# Mutating a minibinder against a peptidase M15C domain

The target was a peptidase M15C domain-containing protein from Granulicella aggregans.

Target sequence: MDPRSETALSSVCPEFATKVRAASDALNADGTFILVVSGLRSADEQNALYAQGRTTTGKIVTNAKAGQSMHNYGLAADIVPYTTGNSGQVNWNASTPQFQHMVAAMKAQGLEWGGDWKGSLGDFDHFQLTELPASPSIAMRTDYGAGPADLSAIWDKATTGAYAV

Starting minibinder sequence: MKKFLFVDLPKDMTKEEIEKKLEEAVKKSDNLLFSADSIELALILFNIALENPDYSKYSIQIKGYTVILSKNKPQ

Structure prediction before any mutation:
């Protein structure tokens, strides 16, 4: 796996990272390689994204403040396949067979794909741990608070079904 | 609390102009948010930062029109 992807996965929930790595290993066997383009997003990073198009210039890219994105919890990642090999350009087009091949491998590991969700904001590169709501619940946001320094307690709850809907 | 330097990438920037903008921005801050006029410009910057070893110590993230570079681990 690409070193940047390994670095991103080092900061997310270990059980989530294990499933992503297993999907990557299966994909690599047929010459498909992935890039984790976003993993854990800090409270400060999320609020900076939220500020764009509101208090700073640019286009609005999220309606989520800190604690309102699964990325803040290390329970989600944005993932895309390389167009060829394991470096260079990546494929952002979820309708292509290559992208859907990646999606199938992620689902085979039990991961949930944001492209299956209904709504005006399709999230076609988004994958997250299963048995979680699409967006952080009140219980999750309460546990997150202002952004804890250590997410291990939240990960324990996420992996034992405490946040399941 | 990290402060982010906001950097605009206006339309019609060349790859070379984007490279120079990135090089200048990293000298000013460890935490950068690039707001691009188009998804294509954001992807050009993302690929430059991803593929150049000079930026290997950055966490690099992209969300639509926006690229984030941060030297510290996500929290």
């Amino acid at each position: 796996m690409d070193p940047r992807s390994e670095t991103a996965l080092s900061s997310v929930c270990p059980e989530f990272a294990t499933k992503v790595r297993a999907a990557s290993d299966a994909l690599n066997a047929d010459g498909t390689f992935i890039l984790v383009v976003s993993g854990l997003r800090s409270a400060d990073e999320q609020n900076a994204l939220y500020a764009q198009g509101r208090t700073t210039t640019g286009k609005i890219v999220t309606n989520a403040k800190a604690g309102q994105s699964m990325h803040n919890y290390g329970l989600a990642a944005d993932i895309v396949p390389y167009t060829t090999g394991n470096s260079g350009q990546v494929n952002w087009n979820a309708s292509t067979p290559q992208f859907q091949h990646m999606v199938a491998a992620m689902k085979a590991q039990g991961l949930e794909w944001g492209g299956d969700w209904k709504g005006s904001l399709g999230d076609f590169d988004h994958f997250q741990l299963t048995e979680l709501p699409a967006s952080p619940s009140i219980a999750m946001r309460t546990d997150y608070g202002a952004g804890p320094a250590d997410l291990s307690a939240i990960w324990d709850k996420a992996t034992t079904g405490a946040y399941a809907v | 609390m990290k402060k982010f330097l906001f950097v605009d990438l206006p339309k019609d920037m060349t790859k070379e102009e984007i490279e120079k903008k990135l090089e200048e921005a990293v000298k000013k801050s460890d935490n950068l948010l690039f707001s691009a006029d188009s998804i294509e410009l954001a992807l050009i910057l993302f690929n430059i930062a991803l593929e150049n070893p000079d930026y290997s110590k950055y966490s690099i993230q992209i969300k639509g029109y926006t690229v984030i570079l941060s030297k510290n681990k996500p929290q």

All structures and binding effects described here were inferred by computation, not observed in experiments.

## 1. D37E

The binder mutation D37E left computed binding about level with the parent (the best design so far, here the starting sequence). D37, in a loop, had formed a backbone hydrogen bond to target K59, whereas E37 only grazed that lysine. Binder M1 picked up contact with target D44. The longer acidic side chain offered no apparent advantage, and the parent was kept.

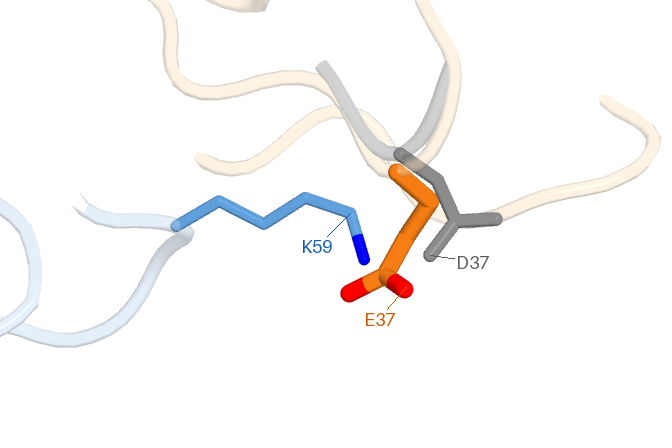
D37E beside target K59, with the old side chain in gray, the new one in orange and target residues in blue. Dashes in these pictures mark polar contacts in a single prediction; the text follows the consensus of the predictions, so the two can differ.

## 2. Y55L

With Y55L, computed binding was essentially unchanged. Neither tyrosine nor leucine at this binder loop position made lasting contact with the target, which probably explains why trading an aromatic ring for an aliphatic chain mattered so little. Y55 stayed.

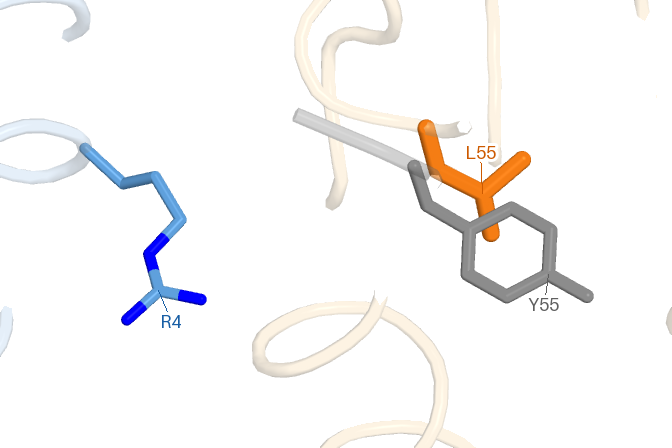
The Y55L site, with target R4 drawn.

## 3. F4L

F4L was expected to be a weaker binder than the parent. Binder F4, in a loop, had rested against D44, E45 and A48 on a target helix. The variant could not be placed reliably on the target, so its contacts were unknown. A broad ring may cover alanine and the carbon portions of acidic side chains better than leucine can. F4 was retained.

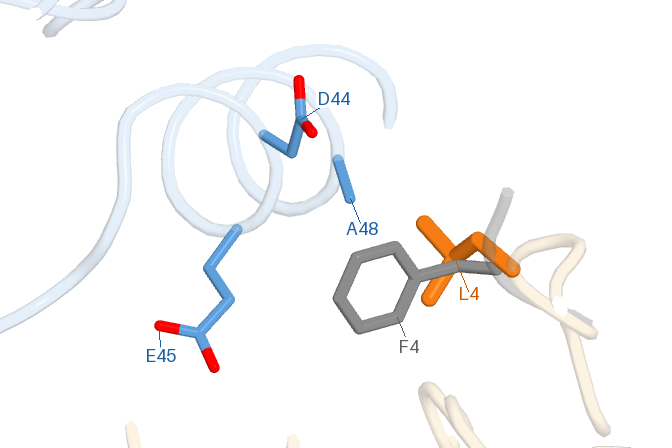
F4L near target D44, E45 and A48, with the variant laid onto the parent's pose.

## 4. L43F

L43F sent computed binding up sharply. From the binder's second helix, leucine had reached only target W92, while phenylalanine spanned L35, V90 and W92. The larger ring probably filled this hydrophobic patch more completely.

The surroundings adjusted too. Binder I39 gained contact with target W92, and binder E51 formed a salt bridge with target R4. Binder F46 left target L35, and backbone hydrogen bonds from binder D37 and L50 to target K59 and R4, respectively, disappeared. This variant became the parent.

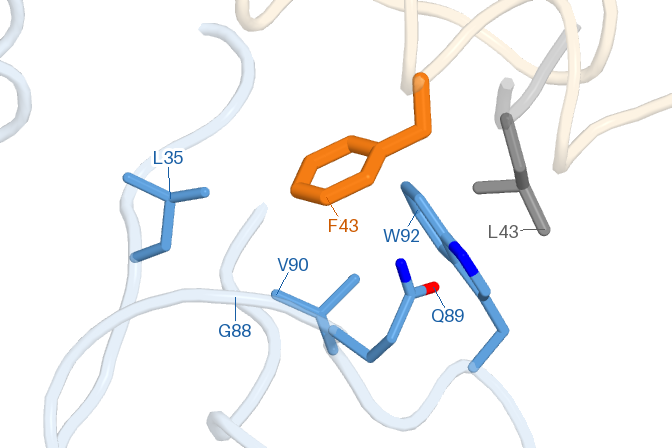
L43F among target L35, G88, Q89, V90 and W92.

## 5. F43L+N47K+I62D+Y65R

For F43L+N47K+I62D+Y65R, computed binding fell steeply, and no dependable bound arrangement emerged. In the parent, binder I62 had paired its strand backbone with target V37 and leaned against V37 and W92. Binder N47 had only brushed target R4 and G88, and binder Y65 likewise K59 and V61.

Undoing F43 and putting a charge at hydrophobic position 62 were both plausible costs, as were the new positive charges near target R4 and K59. Their shares could not be separated, and the variant was discarded.

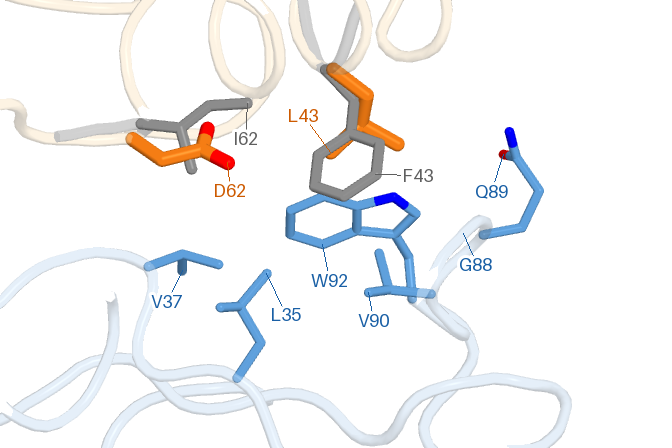
I62D and F43L near target L35, V37, V90 and W92, with the variant laid onto the parent's pose.

## 6. F43L+L50F+I62L+Y65T

F43L+L50F+I62L+Y65T was expected to be a much weaker binder. Binder L43 again touched only target W92, giving up L35 and V90. Binder L62 still reached W92 but lost both the packing and the backbone pairing with target V37. Binder F50 added contact with target L35 and a backbone hydrogen bond to R4, while binder T65 remained peripheral.

The reversal at 43 was a likely contributor, given variant 4, although the other mutations may also have mattered. None was carried forward.

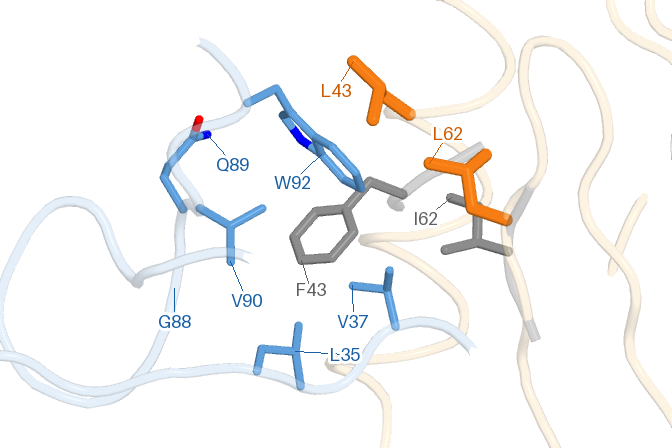
I62L and F43L with target L35, V37, V90 and W92.

## 7. I62V

Computed binding went down with I62V. Valine, one carbon shorter, still touched target V37 but no longer reached W92. The binder's backbone pairing with V37 gave way to a backbone hydrogen bond to target S38, and binder E51 and S70 lost their contacts with target R4 and E45, respectively. Isoleucine's extra reach may have helped seat this strand, and I62 was kept.

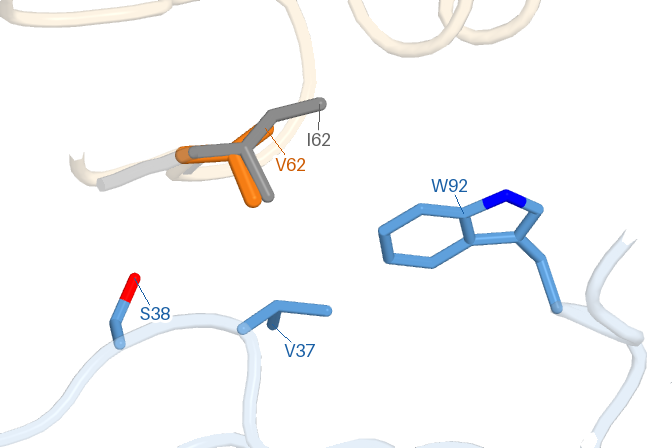
I62V beside target V37, S38 and W92.

## 8. F6Y

F6Y was expected to be a stronger binder. On the binder's first strand, phenylalanine had lain against target A48 and T56. Tyrosine preserved those contacts, extended to Q52 and hydrogen-bonded to the backbone of A48. The added hydroxyl apparently found a polar partner without sacrificing the ring's packing. The variant took over as parent, carrying L43F+F6Y.

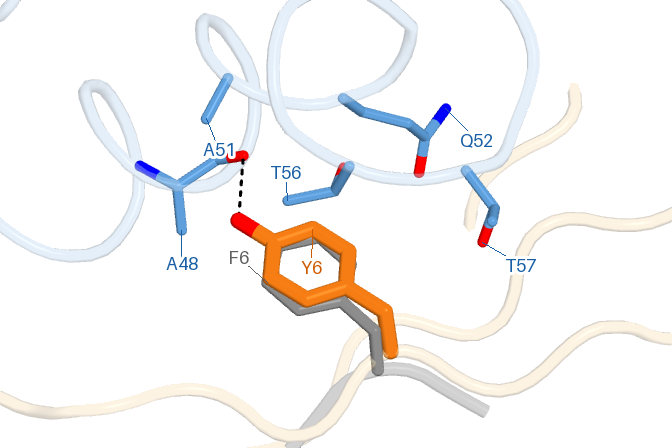
F6Y with target A48, A51, Q52, T56 and T57.

## 9. L50W+Q61N+T66Q+Q75W

L50W+Q61N+T66Q+Q75W lowered computed binding. Binder Q61 had hydrogen-bonded to target S38, E45 and the L40 backbone. The shorter N61 kept S38 and bonded to the G39 backbone, but lost E45 and L40. Binder Q66 lacked threonine's hydrogen bond to target Q52.

Both tryptophans added surface: binder W50 touched target T7 as well as R4, and the terminal W75 met target L40, Y144, P148, A149 and L151. That new packing may have failed to offset the disturbed hydrogen bonds, though no single mutation could be blamed. The parent stood.

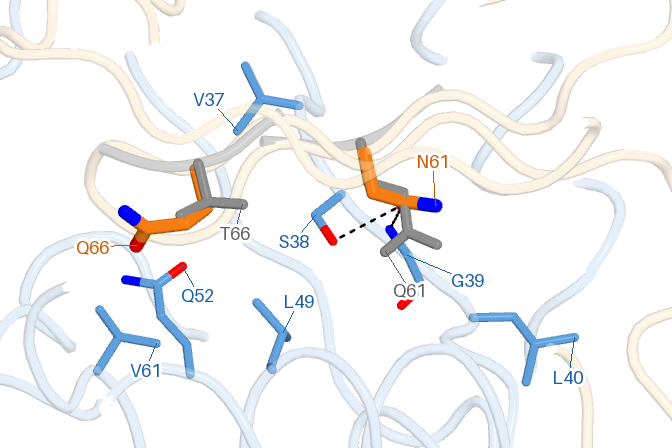
Q61N and T66Q with target S38, G39, L40, L49 and Q52.

## 10. N72D

N72D made no appreciable difference to computed binding. Binder N72, in the final loop, had only skimmed target S42 and E45, and aspartate made no persistent contact. The position was probably too peripheral for the added charge to matter, and the mutation was not adopted.

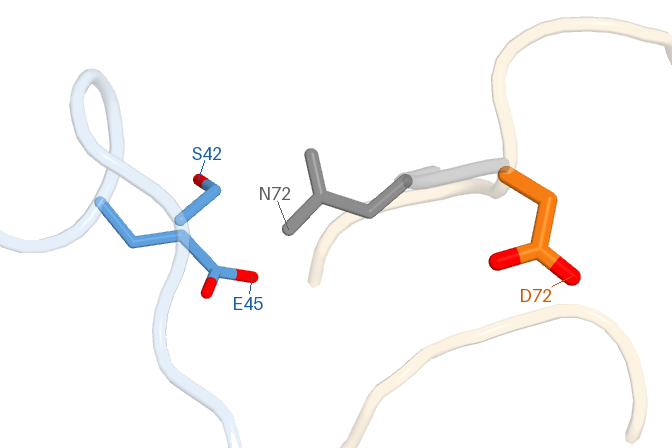
N72D near target S42 and E45.

## 11. L50F

Computed binding held steady with L50F. Both side chains, on the binder's second helix, lay against target R4, so the ring found no new partner. The salt bridge between binder E51 and R4 vanished without an evident penalty, suggesting that it was dispensable. The parent remained in place.

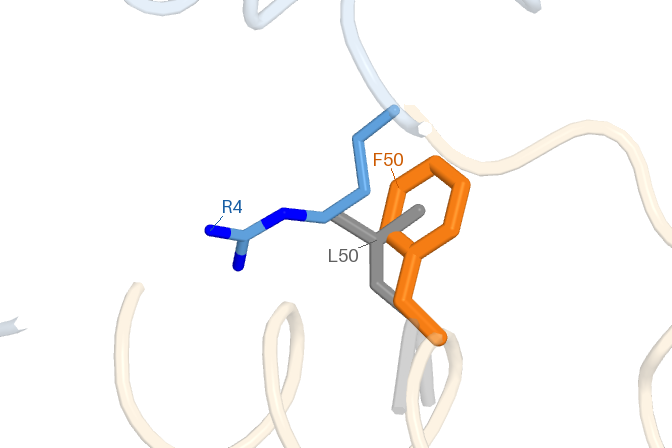
L50F next to target R4.

## 12. I68M

I68M was expected to bind about as well as the parent. On the binder's fourth strand, isoleucine had touched target E45 and L49; the flexible methionine kept E45 and exchanged L49 for R41. Binder F4 and Y6 lost packing with target D44 and A48, respectively, and binder Q61 lost its hydrogen bond to E45. The contacts did not explain why these losses cost so little. The mutation was set aside.

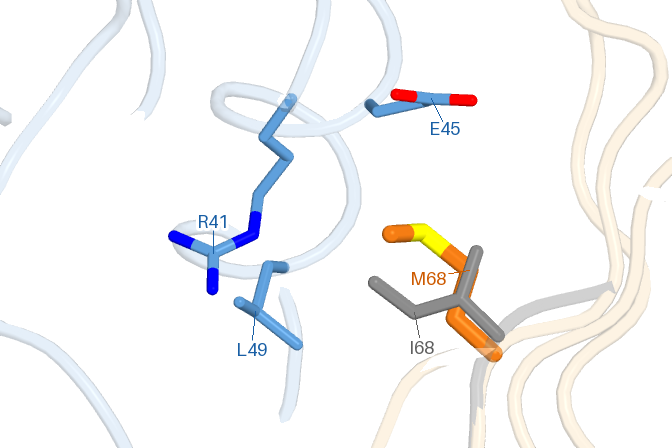
I68M with target R41, E45 and L49.

## 13. L50F+K63L+Y65T+I68V

With L50F+K63L+Y65T+I68V, computed binding went up. Binder K63, on the third strand, had touched target L49 and V61 and formed a salt bridge with D123. Leucine gave up the bridge, kept the packing and added target T62. Binder V68 preserved the contacts with target E45 and L49, binder F50 stayed against R4, and binder T65 only grazed K59 and V61. Elsewhere, binder S35 gained contact with target G58, and binder Q61 hydrogen-bonded to the target's G39 backbone.

A nonpolar residue may suit the surroundings of position 63, but this variant did not isolate it. L50F alone had been neutral, so the gain probably required at least one of the others. All four mutations passed into the new parent.

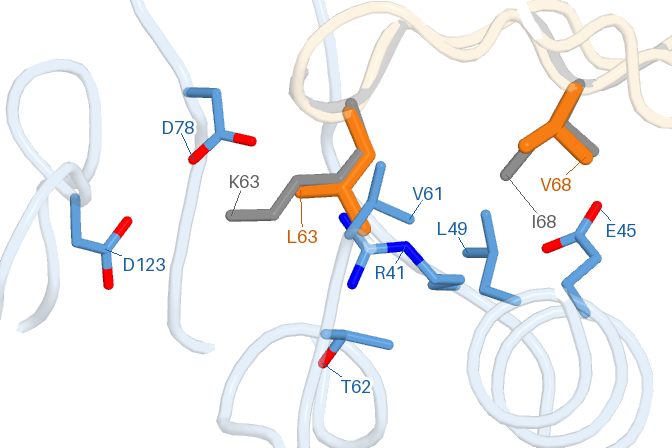
K63L and I68V with target E45, L49, V61, T62 and D123.

## 14. F43L+F46Y+L63K+V68I

F43L+F46Y+L63K+V68I brought computed binding down a long way. Binder L43 touched only target V90, abandoning L35 and W92, and binder Y46 met target R4 where phenylalanine had met V37. Binder K63 recovered its salt bridge with target D123 but lost T62, while binder I68 made the same contacts as valine. Binder S35 and D37 also lost their hydrogen bonds to target K59.

Thinner coverage of the hydrophobic patch was a reasonable explanation, although the mutations were again confounded. The variant was rejected.

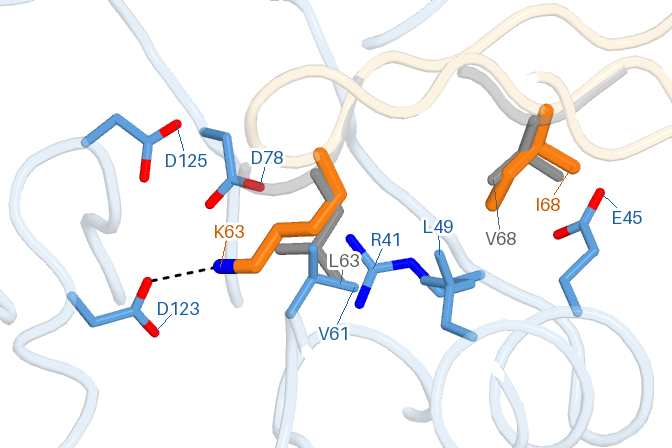
L63K and V68I with target E45, L49, V61 and D123.

## 15. L63P

L63P left computed binding roughly where it was. Proline kept contact with target L49 and traded V61 and T62 for R41. Nearby, binder Q61 exchanged hydrogen bonds to target S38 and G39 for one to R41. Binder I62 gained a backbone hydrogen bond to S38 but lost contact with target W92. Proline often disrupts strands, yet here the gains and losses seemed to balance. L63 stayed.

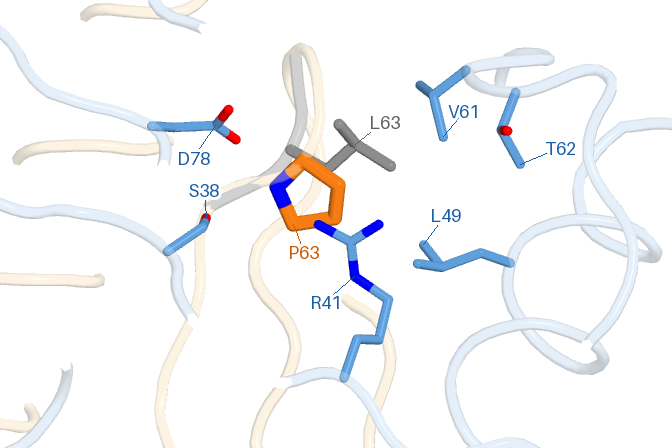
L63P with target S38, R41, L49, V61 and T62.

## 16. I39L

For I39L, computed binding showed no real change. Isoleucine and leucine on the binder's second helix both rested against target W92. This contact seemed to accept either branching pattern in a hydrophobic side chain of the same size, and the parent kept I39.

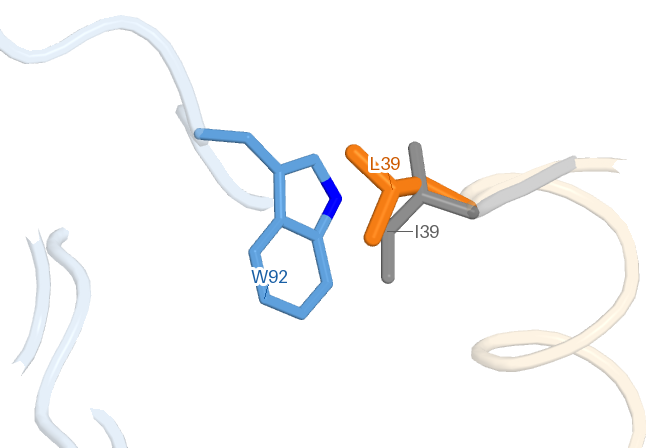
I39L beside target W92.

## 17. I62V

I62V, now made in the current parent, was again expected to be a weaker binder. This time the backbone pairing with target V37 survived, but valine touched V37 where isoleucine had touched W92. Binder S35 lost contact with target G58, and binder T66 regained packing with target Q52.

Both valine variants fell short of W92, suggesting that side-chain reach mattered. That could not be the whole explanation, since L63P had removed the same contact without a net cost. I62 was retained.

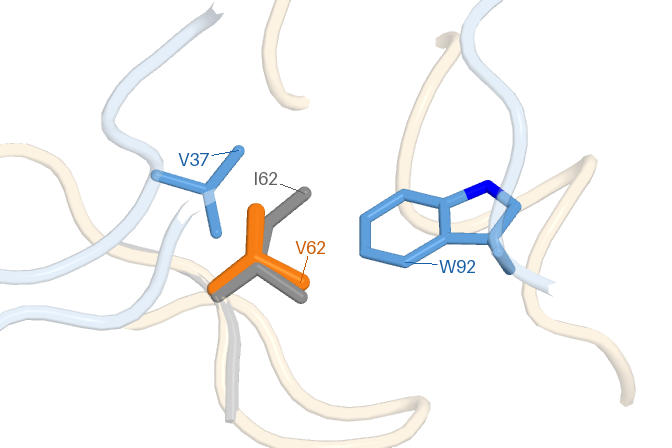
I62V with target V37 and W92.

## 18. L33W

Computed binding dropped greatly with L33W. Leucine, on the binder's second strand, had fitted against A48 and L49 of the target helix. The tryptophan variant yielded no trustworthy model of the complex, so new contacts could not be assigned. The bulky indole may have been too large for the space, and it was not carried forward.

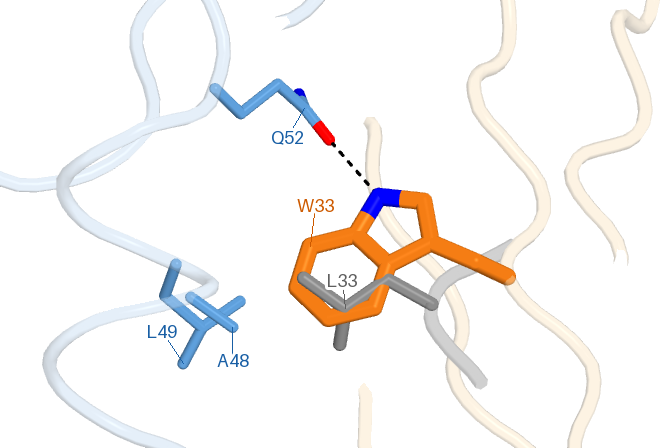
L33W near target A48, L49 and Q52.

## What this target wants from a binder

The best design was variant 13, which carried F6Y+L43F+L50F+K63L+Y65T+I68V and was expected to be a much stronger binder than the starting sequence.

Final sequence: MKKFLYVDLPKDMTKEEIEKKLEEAVKKSDNLLFSADSIELAFILFNIAFENPDYSKYSIQILGTTVVLSKNKPQ

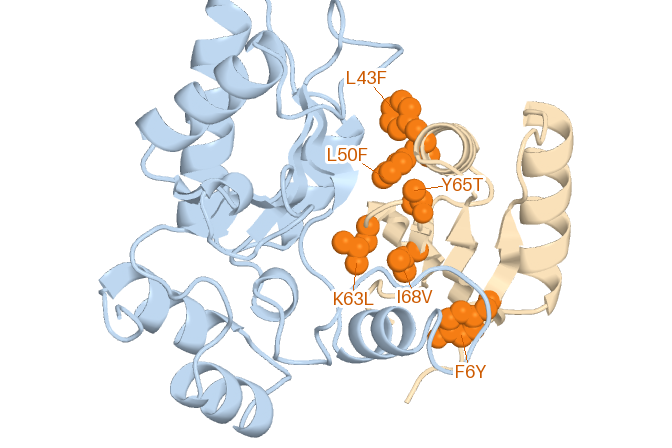
The final complex, with the target in pale blue, the binder in pale orange and side chains that differ from the start as orange spheres.

The predictions favored thorough coverage of the target's hydrophobic patch at L35, V37, V90 and W92. Phenylalanine at binder position 43 gave the largest isolated gain, and every variant that restored leucine fared much worse, albeit alongside other mutations. Position 62 favored isoleucine, with its backbone paired to target V37. Binder F46 covered V37, and position 39 accepted isoleucine or leucine against W92.

Along the target helix bearing D44, E45, A48 and L49, the predictions favored phenylalanine at binder position 4, a hydrogen-bonding tyrosine at 6 and a compact leucine at 33. Binder Q61 and T66 supplied hydrogen bonds in the final model, though neither was mutated alone. Positions 50, 63 and 68 tolerated more than one nonpolar side chain, and the changes tried at 37, 55 and 72 mattered little.

The predictions argued against shrinking binder residues 4, 43 or 62, against tryptophan at 33 and, less certainly, against a charge at 62. They favored well-fitted packing and hydrogen bonds, while salt bridges to target R4 and D123 appeared dispensable.